User: What is the target, and where does the binder sit?

Advisor: It is a DUF3060 domain-containing protein from Gordonia. A nanobody sits across its neighbouring strands and their loops. All structures and outcomes here are computed predictions, untested by experiment.

User: Here are the sequences, numbered sequentially rather than by an antibody scheme.

Target: MHIARKSAVFAGAVAAALALAGCGDDGDSAPETVTVTSGPQAEQSPTHDDSKPGDDDGSRHTAANDQTVRITQTPAEVRCTGGDVIVAVPSAQVSITGNCDDVKIESSGGTITAENVDDLDVAGSDNTVTAGLVDDLDVDGDNNTVTAQRIDDVDLNGNDNTVNYREGSPEIDDEGSGNTVGVGG

Starting nanobody: QVQLVESGGGLVQAGGSLRLSCAASGFLSSLYISYWYRQAPGKEREWVAAIFSGSGETRYADSVKGRFTISRDNAKNTVYLQMNSLKPEDTAVYYCNVWDFPLRGGPPDYWGQGTQVTVSA

The predicted pose of the binder on its target:
């Protein structure tokens, strides 16, 4: 039961290696990357010109319905209104509010917080994730810690992961080694 | 750092109403969840209601749906539990709990000291 749809979304983000693609000069605008539709390539984003007092110390994003926000700078804040988020920067610090459809953490070593997420996919390793409500959790990486208020389904394919929930009775499918799933947090 | 103080408990007859308050002093992250829990004599502590700081959504345990309402006054940094149609089974110490989601460290968990609610038949 996997999940080609989840994969398709996340595969599109893999090319975010900023492959020097095309856009030549960052001519104007300090660069800030936002939004990817269906392409596999990361896109340069325009930047807000002229910093303001207090500086642009972090990025703010909105992931609206049918939109995907790819996070390549940290720290970042995202407000979801039905959209998707891909965390692609190592050691990310990302705060996500609202109701997301898909959240995928491709990178490692991050700290991510979220409120409500339909599908949470932890593909990287060594991440610490705290969430409110999660419908489906899929952990493919290793050494991750995920703590949520409630998780309906847990699929673990990686190793040495810890999943804690405060309430509910998740369905658990653990195909890895060294994983721990239980009430806690 | 963050301290929670409950108030509003007391003795009430079955069918009556009470409103509990939980005032927070200190500052929380931009993302946190506020809860009410309760513990009846001889029983495990159980979850009653939740309200999410970002979305504002509310959730309730089945035993209180339709009778209890959780709400928040952002200006006063206070969470409320309006309890209507009280039953003797609602007798418990009620606890305010805040689960804070900072971007650093594990999520700190703040608890109040509790307020007694007693519902007489």
């Amino acid at each position: 039961m996997h999940i080609a749809r989840k994969s398709a979304v996340f595969a599109g983000a893999v090319a975010a290696a900023l492959a020097l693609a095309g856009c030549g000069d960052d001519g104007d605008s300090a660069p800030e990357t936002v939004t990817v539709t269906s392409g596999p390539q990361a896109e340069q984003s325009p930047t807000h010109d002229d910093s303001k007092p207090g500086d642009d110390d972090g990025s703010r994003h909105t992931a609206a319905n049918d939109q995907t926000v790819r996070i390549t700078q940290t720290p970042a804040e995202v407000r979801c209104t039905g959209g998707d988020v891909i965390v692609a920067v190592p050691s990310a610090q990302v705060s996500i509010t609202g109701n997301c459809d898909d959240v995928k953490i491709e990178s490692s070593g991050g700290t991510i917080t979220a409120e409500n997420v339909d599908d949470l996919d932890v593909a990287g390793s060594d991440n610490t994730v705290t969430a409110g409500l999660v419908d489906d959790l899929d952990v493919d990486g290793d050494n991750n810690t995920v703590t949520a208020q409630r998780i309906d389904d847990v699929d673990l394919n990686g190793n040495d992961n810890t999943v804690n929930y405060r309430e509910g009775s998740p369905e658990i499918d653990d195909e890895g080694s060294g994983n721990t799933v239980g009430v806690g947090g | 750092q963050v301290q929670l103080v409950e108030s509003g408990g007391g003795l009430v007859q079955a069918g009556g109403s009470l409103r509990l308050s939980c005032a927070a002093s200190g500052f929380l992250s931009s993302l946190y969840i506020s809860y009410w829990y309760r513990q009846a004599p001889g029983k495990e502590r159980e979850w009653v209601a939740a309200i999410f700081s970002g979305s504002g959504e509310t959730r309730y345990a089945d035993s209180v749906k339709g009778r209890f309402t959780i709400s928040r006054d952002n200006a006063k940094n206070t969470v409320y539990l309006q309890m209507n149609s009280l039953k003797p089974e609602d007798t418990a110490v009620y606890y305010c709990n805040v689960w804070d989601f900072p971007l650093r460290g594990g999520p700190p968990d703040y608890w109040g000291q509790g307020t007694q609610v007693t519902v007489s038949a």

The first trial combines S30R, F52Q, L103F and G105S. What happens?

Advisor: Ser30 grazes target Ser95, Phe52 packs against target Glu115 and Leu133, Leu103 meets target Ser95, and Gly105 has no steady partner. Predicted binding is improved, so this becomes the parent, the design later swaps build on.

In a shifted pose, Arg30 hydrogen-bonds to target Ser95 and Thr97, and Gln52 to target Asn116 and Gln149. Phe103 covers target Gln93, Val94, Ser95, Thr111 and Thr113. Added hydrogen bonds and broader packing probably help, though no swap is isolated.

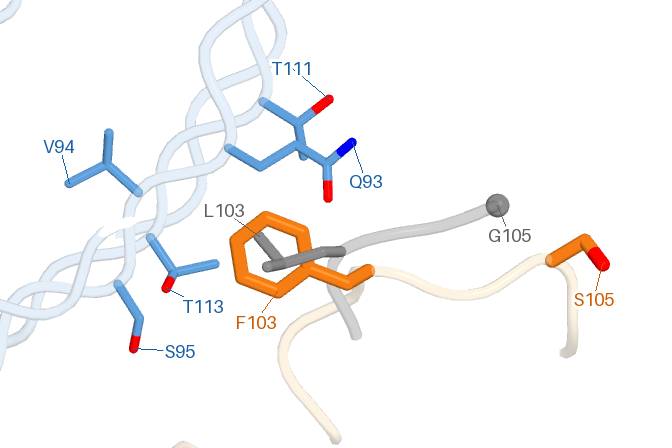
L103F and G105S near target Gln93, Ser95 and Thr113, with old side chains gray, new ones orange and target residues blue. Only one of the repeated predictions is pictured each time, with dashes for its possible hydrogen bonds; the text counts only contacts that most of the models share.

User: What about R30H, I33W, R59Q and F101H?

Advisor: Besides Arg30's bonds, Ile33 touches target Gln149, Arg59 pairs with target Glu167, and Phe101 rests on target Thr113, Thr130 and Ala131. The result is a large predicted loss, with no reliable pose. Giving up both arginines may contribute.

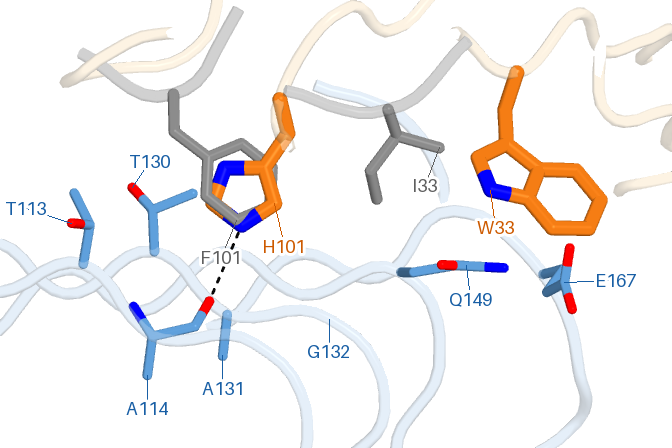
F101H and I33W with target Thr130, Ala131 and Gln149.

User: And S55N, W99V and P108Y?

Advisor: Ser55 makes a backbone hydrogen bond with target Glu115, Trp99 spans target Thr130, Thr147 to Gln149 and Arg166, and Pro108 lacks steady contacts. Predicted affinity decreases sharply and the placement is uncertain. Valine may be too small to replace tryptophan's broad face.

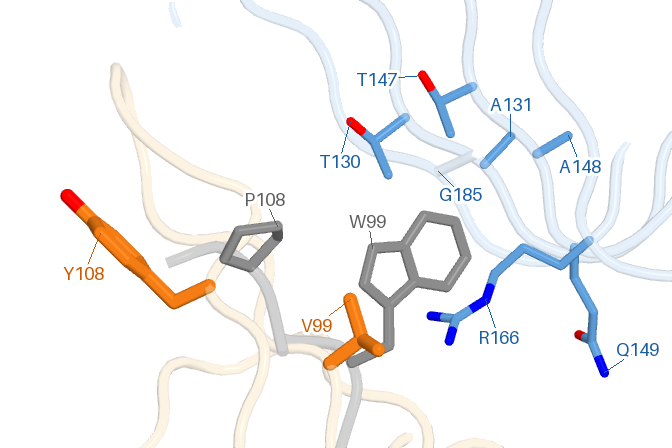
W99V and P108Y with target Thr147, Gln149 and Arg166.

User: How do I33Y, Y35Q, S55E and D109V fare?

Advisor: Ile33 and Ser55 meet target Gln149 and Glu115, Tyr35 hydrogen-bonds to target Glu167, and Asp109 forms a salt bridge with target Arg166. The variant is predicted to bind far worse, without a dependable pose. Valine cannot keep the salt bridge, and Glu55 might repel target Glu115.

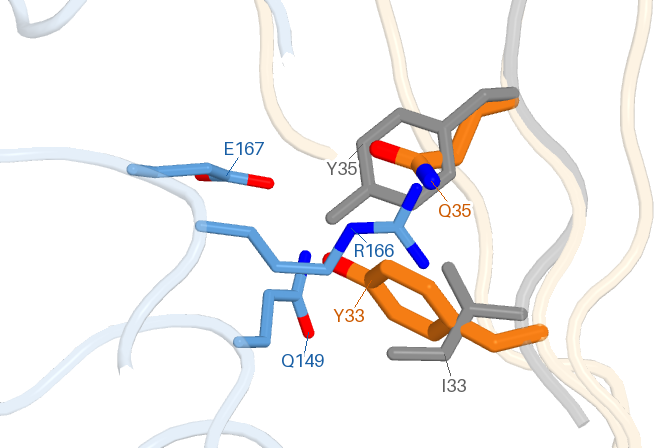
I33Y and Y35Q beside target Gln149, Arg166 and Glu167.

User: What do G54V, E57V and R104H do?

Advisor: Gly54 has a backbone hydrogen bond with target Glu115, Glu57 leans on target Leu133, and Arg104 has no lasting contact. Predicted affinity increases, making this the parent.

The pose shifts, and Val54 keeps the bond while packing against target Thr97 and Glu115. Val57 only brushes target Asn116 and Leu133. Extra packing, or one less acid near Glu115, could explain the gain.

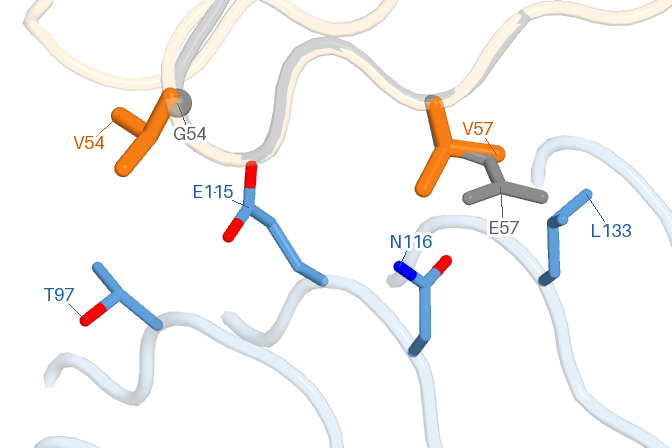
E57V and G54V with target Thr97, Glu115, Asn116 and Leu133.

User: What about Y35H alone?

Advisor: Tyr35 lies against target Arg166 and Glu167, hydrogen-bonding to the latter. Predicted binding is greatly reduced. His35 bonds to target Gln149 instead, while the shifted binder loses the bonds from Gln52 to target Gln149 and Asn97 to target Arg166. Tyrosine's longer reach seems to support this network.

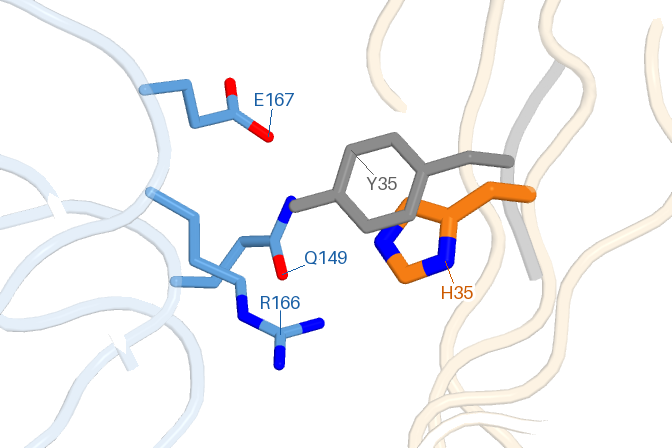
Y35H with target Gln149, Arg166 and Glu167.

User: And F101W?

Advisor: Phe101 sits on target Thr130 and Ala131. The swap brings a large predicted loss. Trp101 keeps both and adds target Gly132, so the contacts alone don't explain it. The pose shifts, perhaps to accommodate the bigger ring.

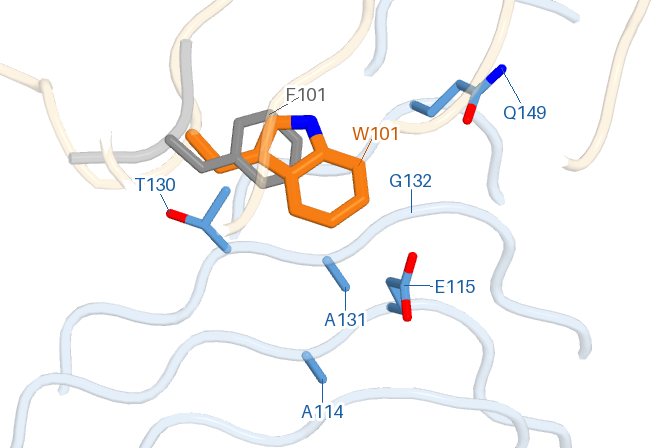
F101W near target Thr130, Ala131 and Gly132.

User: How does R59N compare?

Advisor: Arg59 packs against target Leu133 and Arg150, and pairs with target Glu167. The variant is predicted to bind worse. Short, neutral Asn59 hardly reaches them, suggesting that the salt bridge and packing outweigh any repulsion from Arg150.

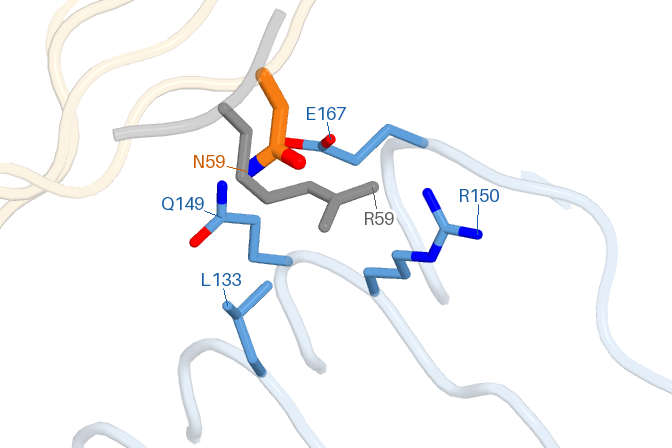
R59N among target Leu133, Arg150 and Glu167.

User: What about Q52T, H104D and G106W?

Advisor: Gln52 hydrogen-bonds to target Asn116 and Gln149, while His104 and Gly106 have no regular partners. Predicted affinity decreases steeply, and no trustworthy pose emerges. Threonine may be too short for those bonds, or tryptophan may strain CDR3.

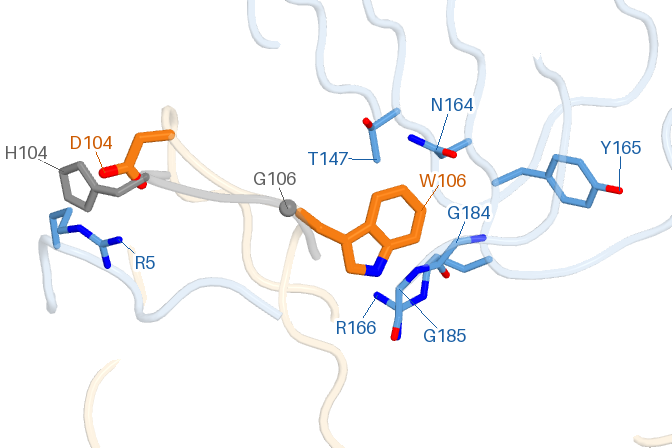
G106W and H104D with target Thr147, Tyr165 and Arg166.

User: And R30I, W99F and G106E?

Advisor: In this parent Arg30 forms a salt bridge with target Glu77, Trp99 covers target Thr147 to Gln149 and Arg166, and Gly106 stays free. Predicted binding is reduced. In a different pose, Ile30 and Glu106 find no steady partner, and Phe99 meets target Thr130, Thr147 and Arg166 but misses Ala148 and Gln149. The lost charge and smaller ring may both matter.

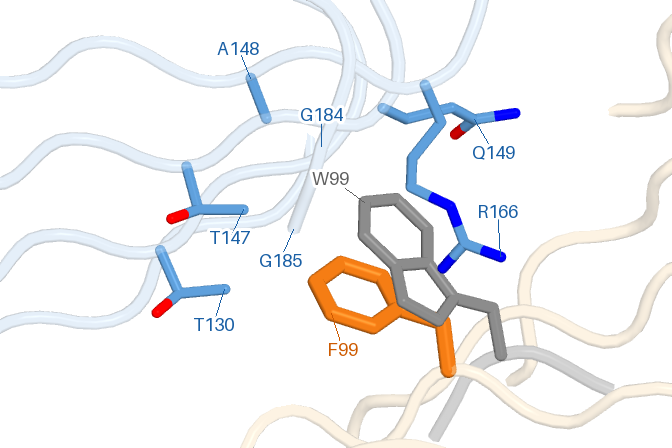
W99F with target Thr130, Thr147, Gln149 and Arg166.

User: What comes of Y35R, P102Y and F103W?

Advisor: Tyr35 holds target Arg166 and Glu167, Pro102 has no steady contact, and Phe103 covers target Gln93 to Ser95 and Thr113. A large predicted loss follows, with the position unresolved. Arg35 might repel target Arg166, but the other swaps could also be responsible.

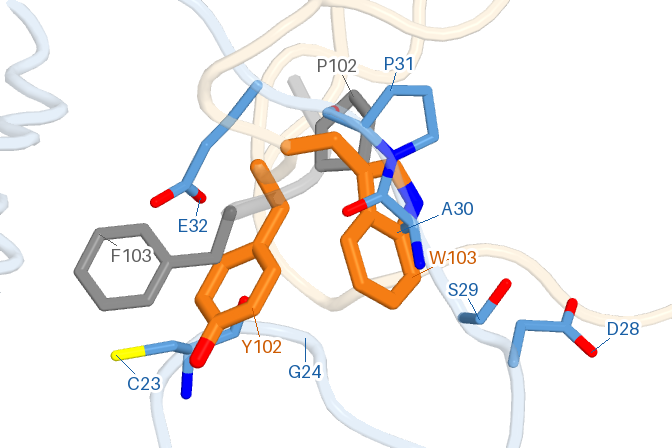
F103W and P102Y with target Asp28, Ser29, Ala30 and Pro31.

User: Suppose R30S, Q52F and S105G restore the starting residues?

Advisor: Arg30 pairs with target Glu77, Gln52 bonds to target Asn116 and Gln149, and Ser105 has no stable partner. This is predicted to bind much worse, with no convincing pose, plausibly because those polar links disappear.

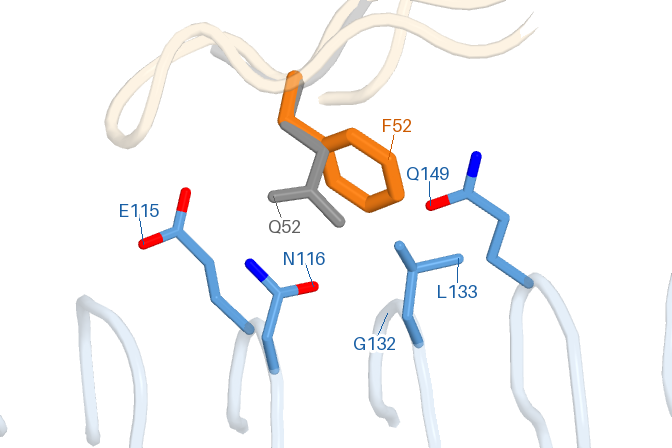
Q52F beside target Glu115, Asn116 and Gln149.

User: What about L28G, F101Q and D109Y?

Advisor: Leu28 lacks steady contacts, Phe101 rests on target Thr130 and Ala131, and Asp109 pairs with target Arg166. Predicted binding is heavily reduced. The binder sits differently, with Gln101 making a backbone hydrogen bond with target Arg166, which Tyr109 merely grazes. Losing both ring packing and a salt bridge probably hurts.

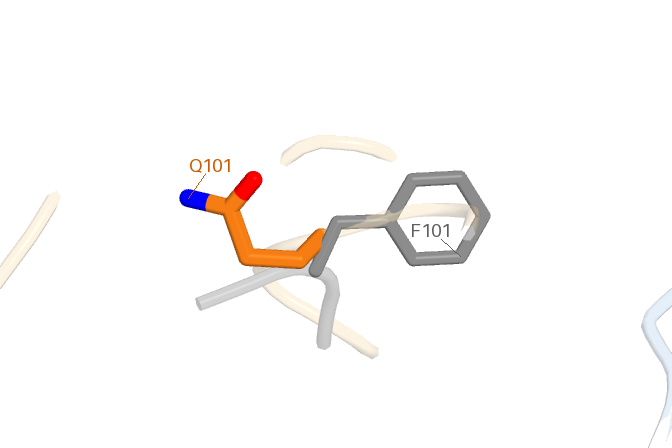
F101Q, with no target residue close enough to draw.

User: And N97D alone?

Advisor: Asn97 hydrogen-bonds to target Arg166. Predicted affinity decreases. An acid might seem a natural partner, but the pose changes and Asp97 only brushes target Arg5. Perhaps a second acid alongside binder Asp109 is unfavorable.

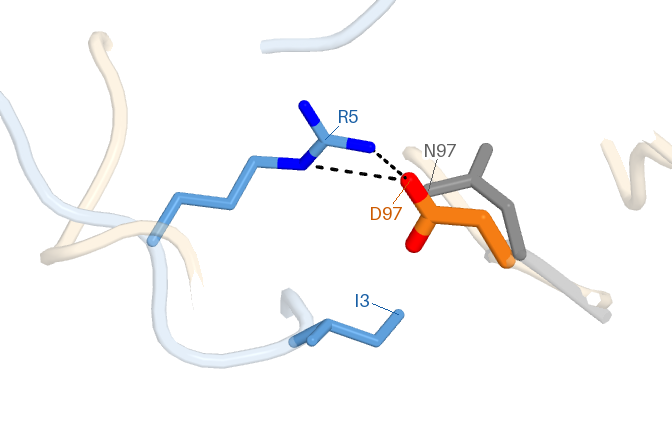
N97D near target Ile3 and Arg5.

User: What does S105G do by itself?

Advisor: Ser105 makes no steady target contact. The swap gives a predicted gain and is carried into the parent. The pose differs, yet Gly105 also lacks a partner, so contacts offer no explanation; loop flexibility may help. This suggests the triple reversal suffered from R30S, Q52F or both.

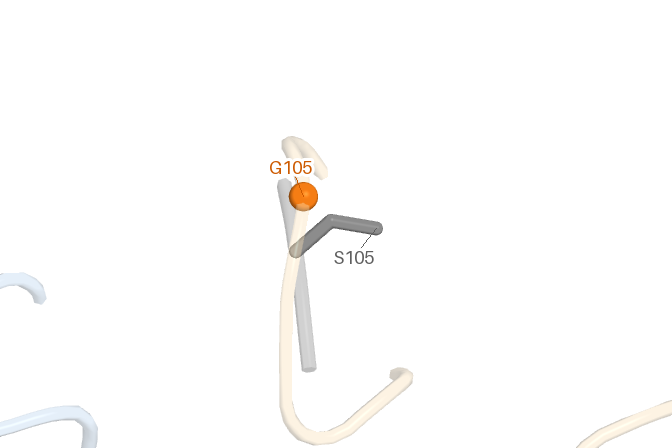
S105G, with no target residue within drawing range.

User: How about G26E, R30M and F103L?

Advisor: Gly26 has no steady partner, Arg30 now only skims target Glu77, and Phe103 lies on target Gln93 to Ser95. Predicted affinity decreases greatly. The binder settles differently, and none of the new residues keeps a contact. Losing the flat ring is one possible cause.

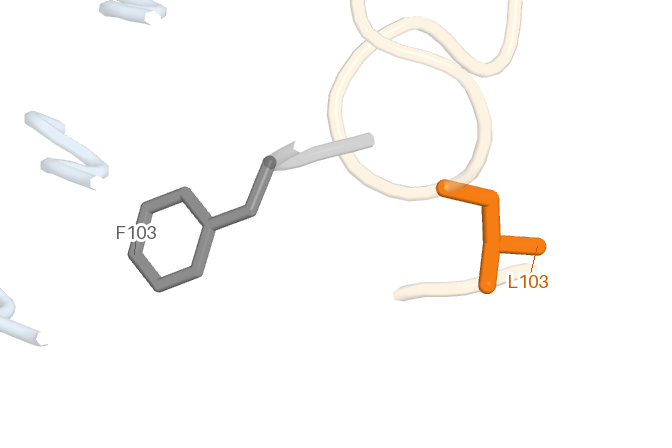
F103L, with no target residue near enough to show.

User: And L31P?

Advisor: Leu31 packs against target Ala114 and Glu115. Predicted binding is reduced. Pro31 touches target Thr97 and Glu115 in a shifted pose. Val54 gains a backbone bond with target Glu115, but Ser55 loses a bond there, and Tyr35 and Phe103 lose some packing. Proline may reshape CDR1 and so displace the binder.

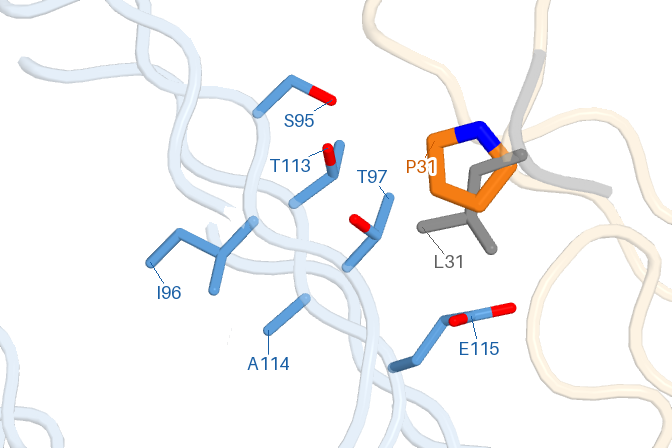
L31P with target Thr97, Ala114 and Glu115.

User: What about R30N, Y32F, F103V and Y110T?

Advisor: Arg30 skims target Glu77, Phe103 covers target Gln93 to Ser95, and neither tyrosine has a steady partner. The predicted loss is large, leaving no credible pose. Valine may cover too little of the strand, though its effect is not isolated.

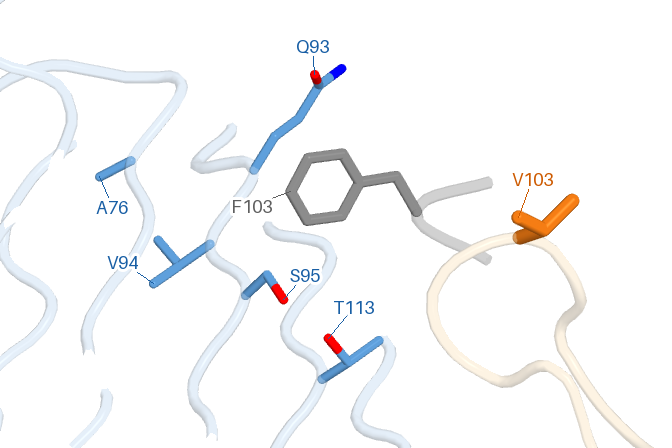
F103V with target Gln93, Val94 and Ser95.

User: Which design comes out best?

Advisor: The parent made by S105G alone. It carries S30R, F52Q, G54V, E57V, L103F and R104H, and is predicted to bind far better than the start, with a confidently modelled interface.

Final nanobody: QVQLVESGGGLVQAGGSLRLSCAASGFLSRLYISYWYRQAPGKEREWVAAIQSVSGVTRYADSVKGRFTISRDNAKNTVYLQMNSLKPEDTAVYYCNVWDFPFHGGPPDYWGQGTQVTVSA

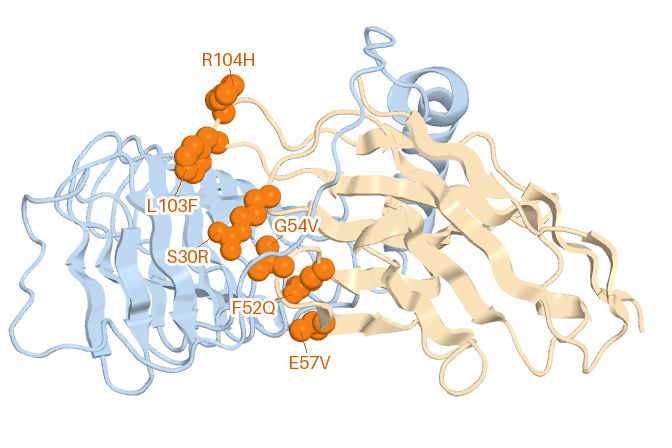
The final complex, with the target pale blue, the binder pale orange and side chains that differ from the start as orange spheres.

User: So what does this target want?

Advisor: The predictions favor aromatic CDR3 side chains across its strands: Trp99 over target Thr147 to Gln149, Phe101 over target Thr130 and Ala131, and Phe103 over target Gln93 to Ser95. Leu31 and Val54 add packing near target Glu115 and Thr97.

At the target's loops, they favor matched polar partners: Tyr35 and Arg59 for target Glu167, Asp109 for target Arg166, Gln52 for target Asn116 and Gln149, and Ser55 for target Glu115. Gly105 is preferred despite lacking contacts, and Arg30 may help, though its final contact is faint.

Single swaps argue against histidine at binder position 35, tryptophan at 101, asparagine at 59, aspartate at 97 and proline at 31. Smaller side chains at 99 and 103 also look unfavorable, but that evidence comes only from combined swaps.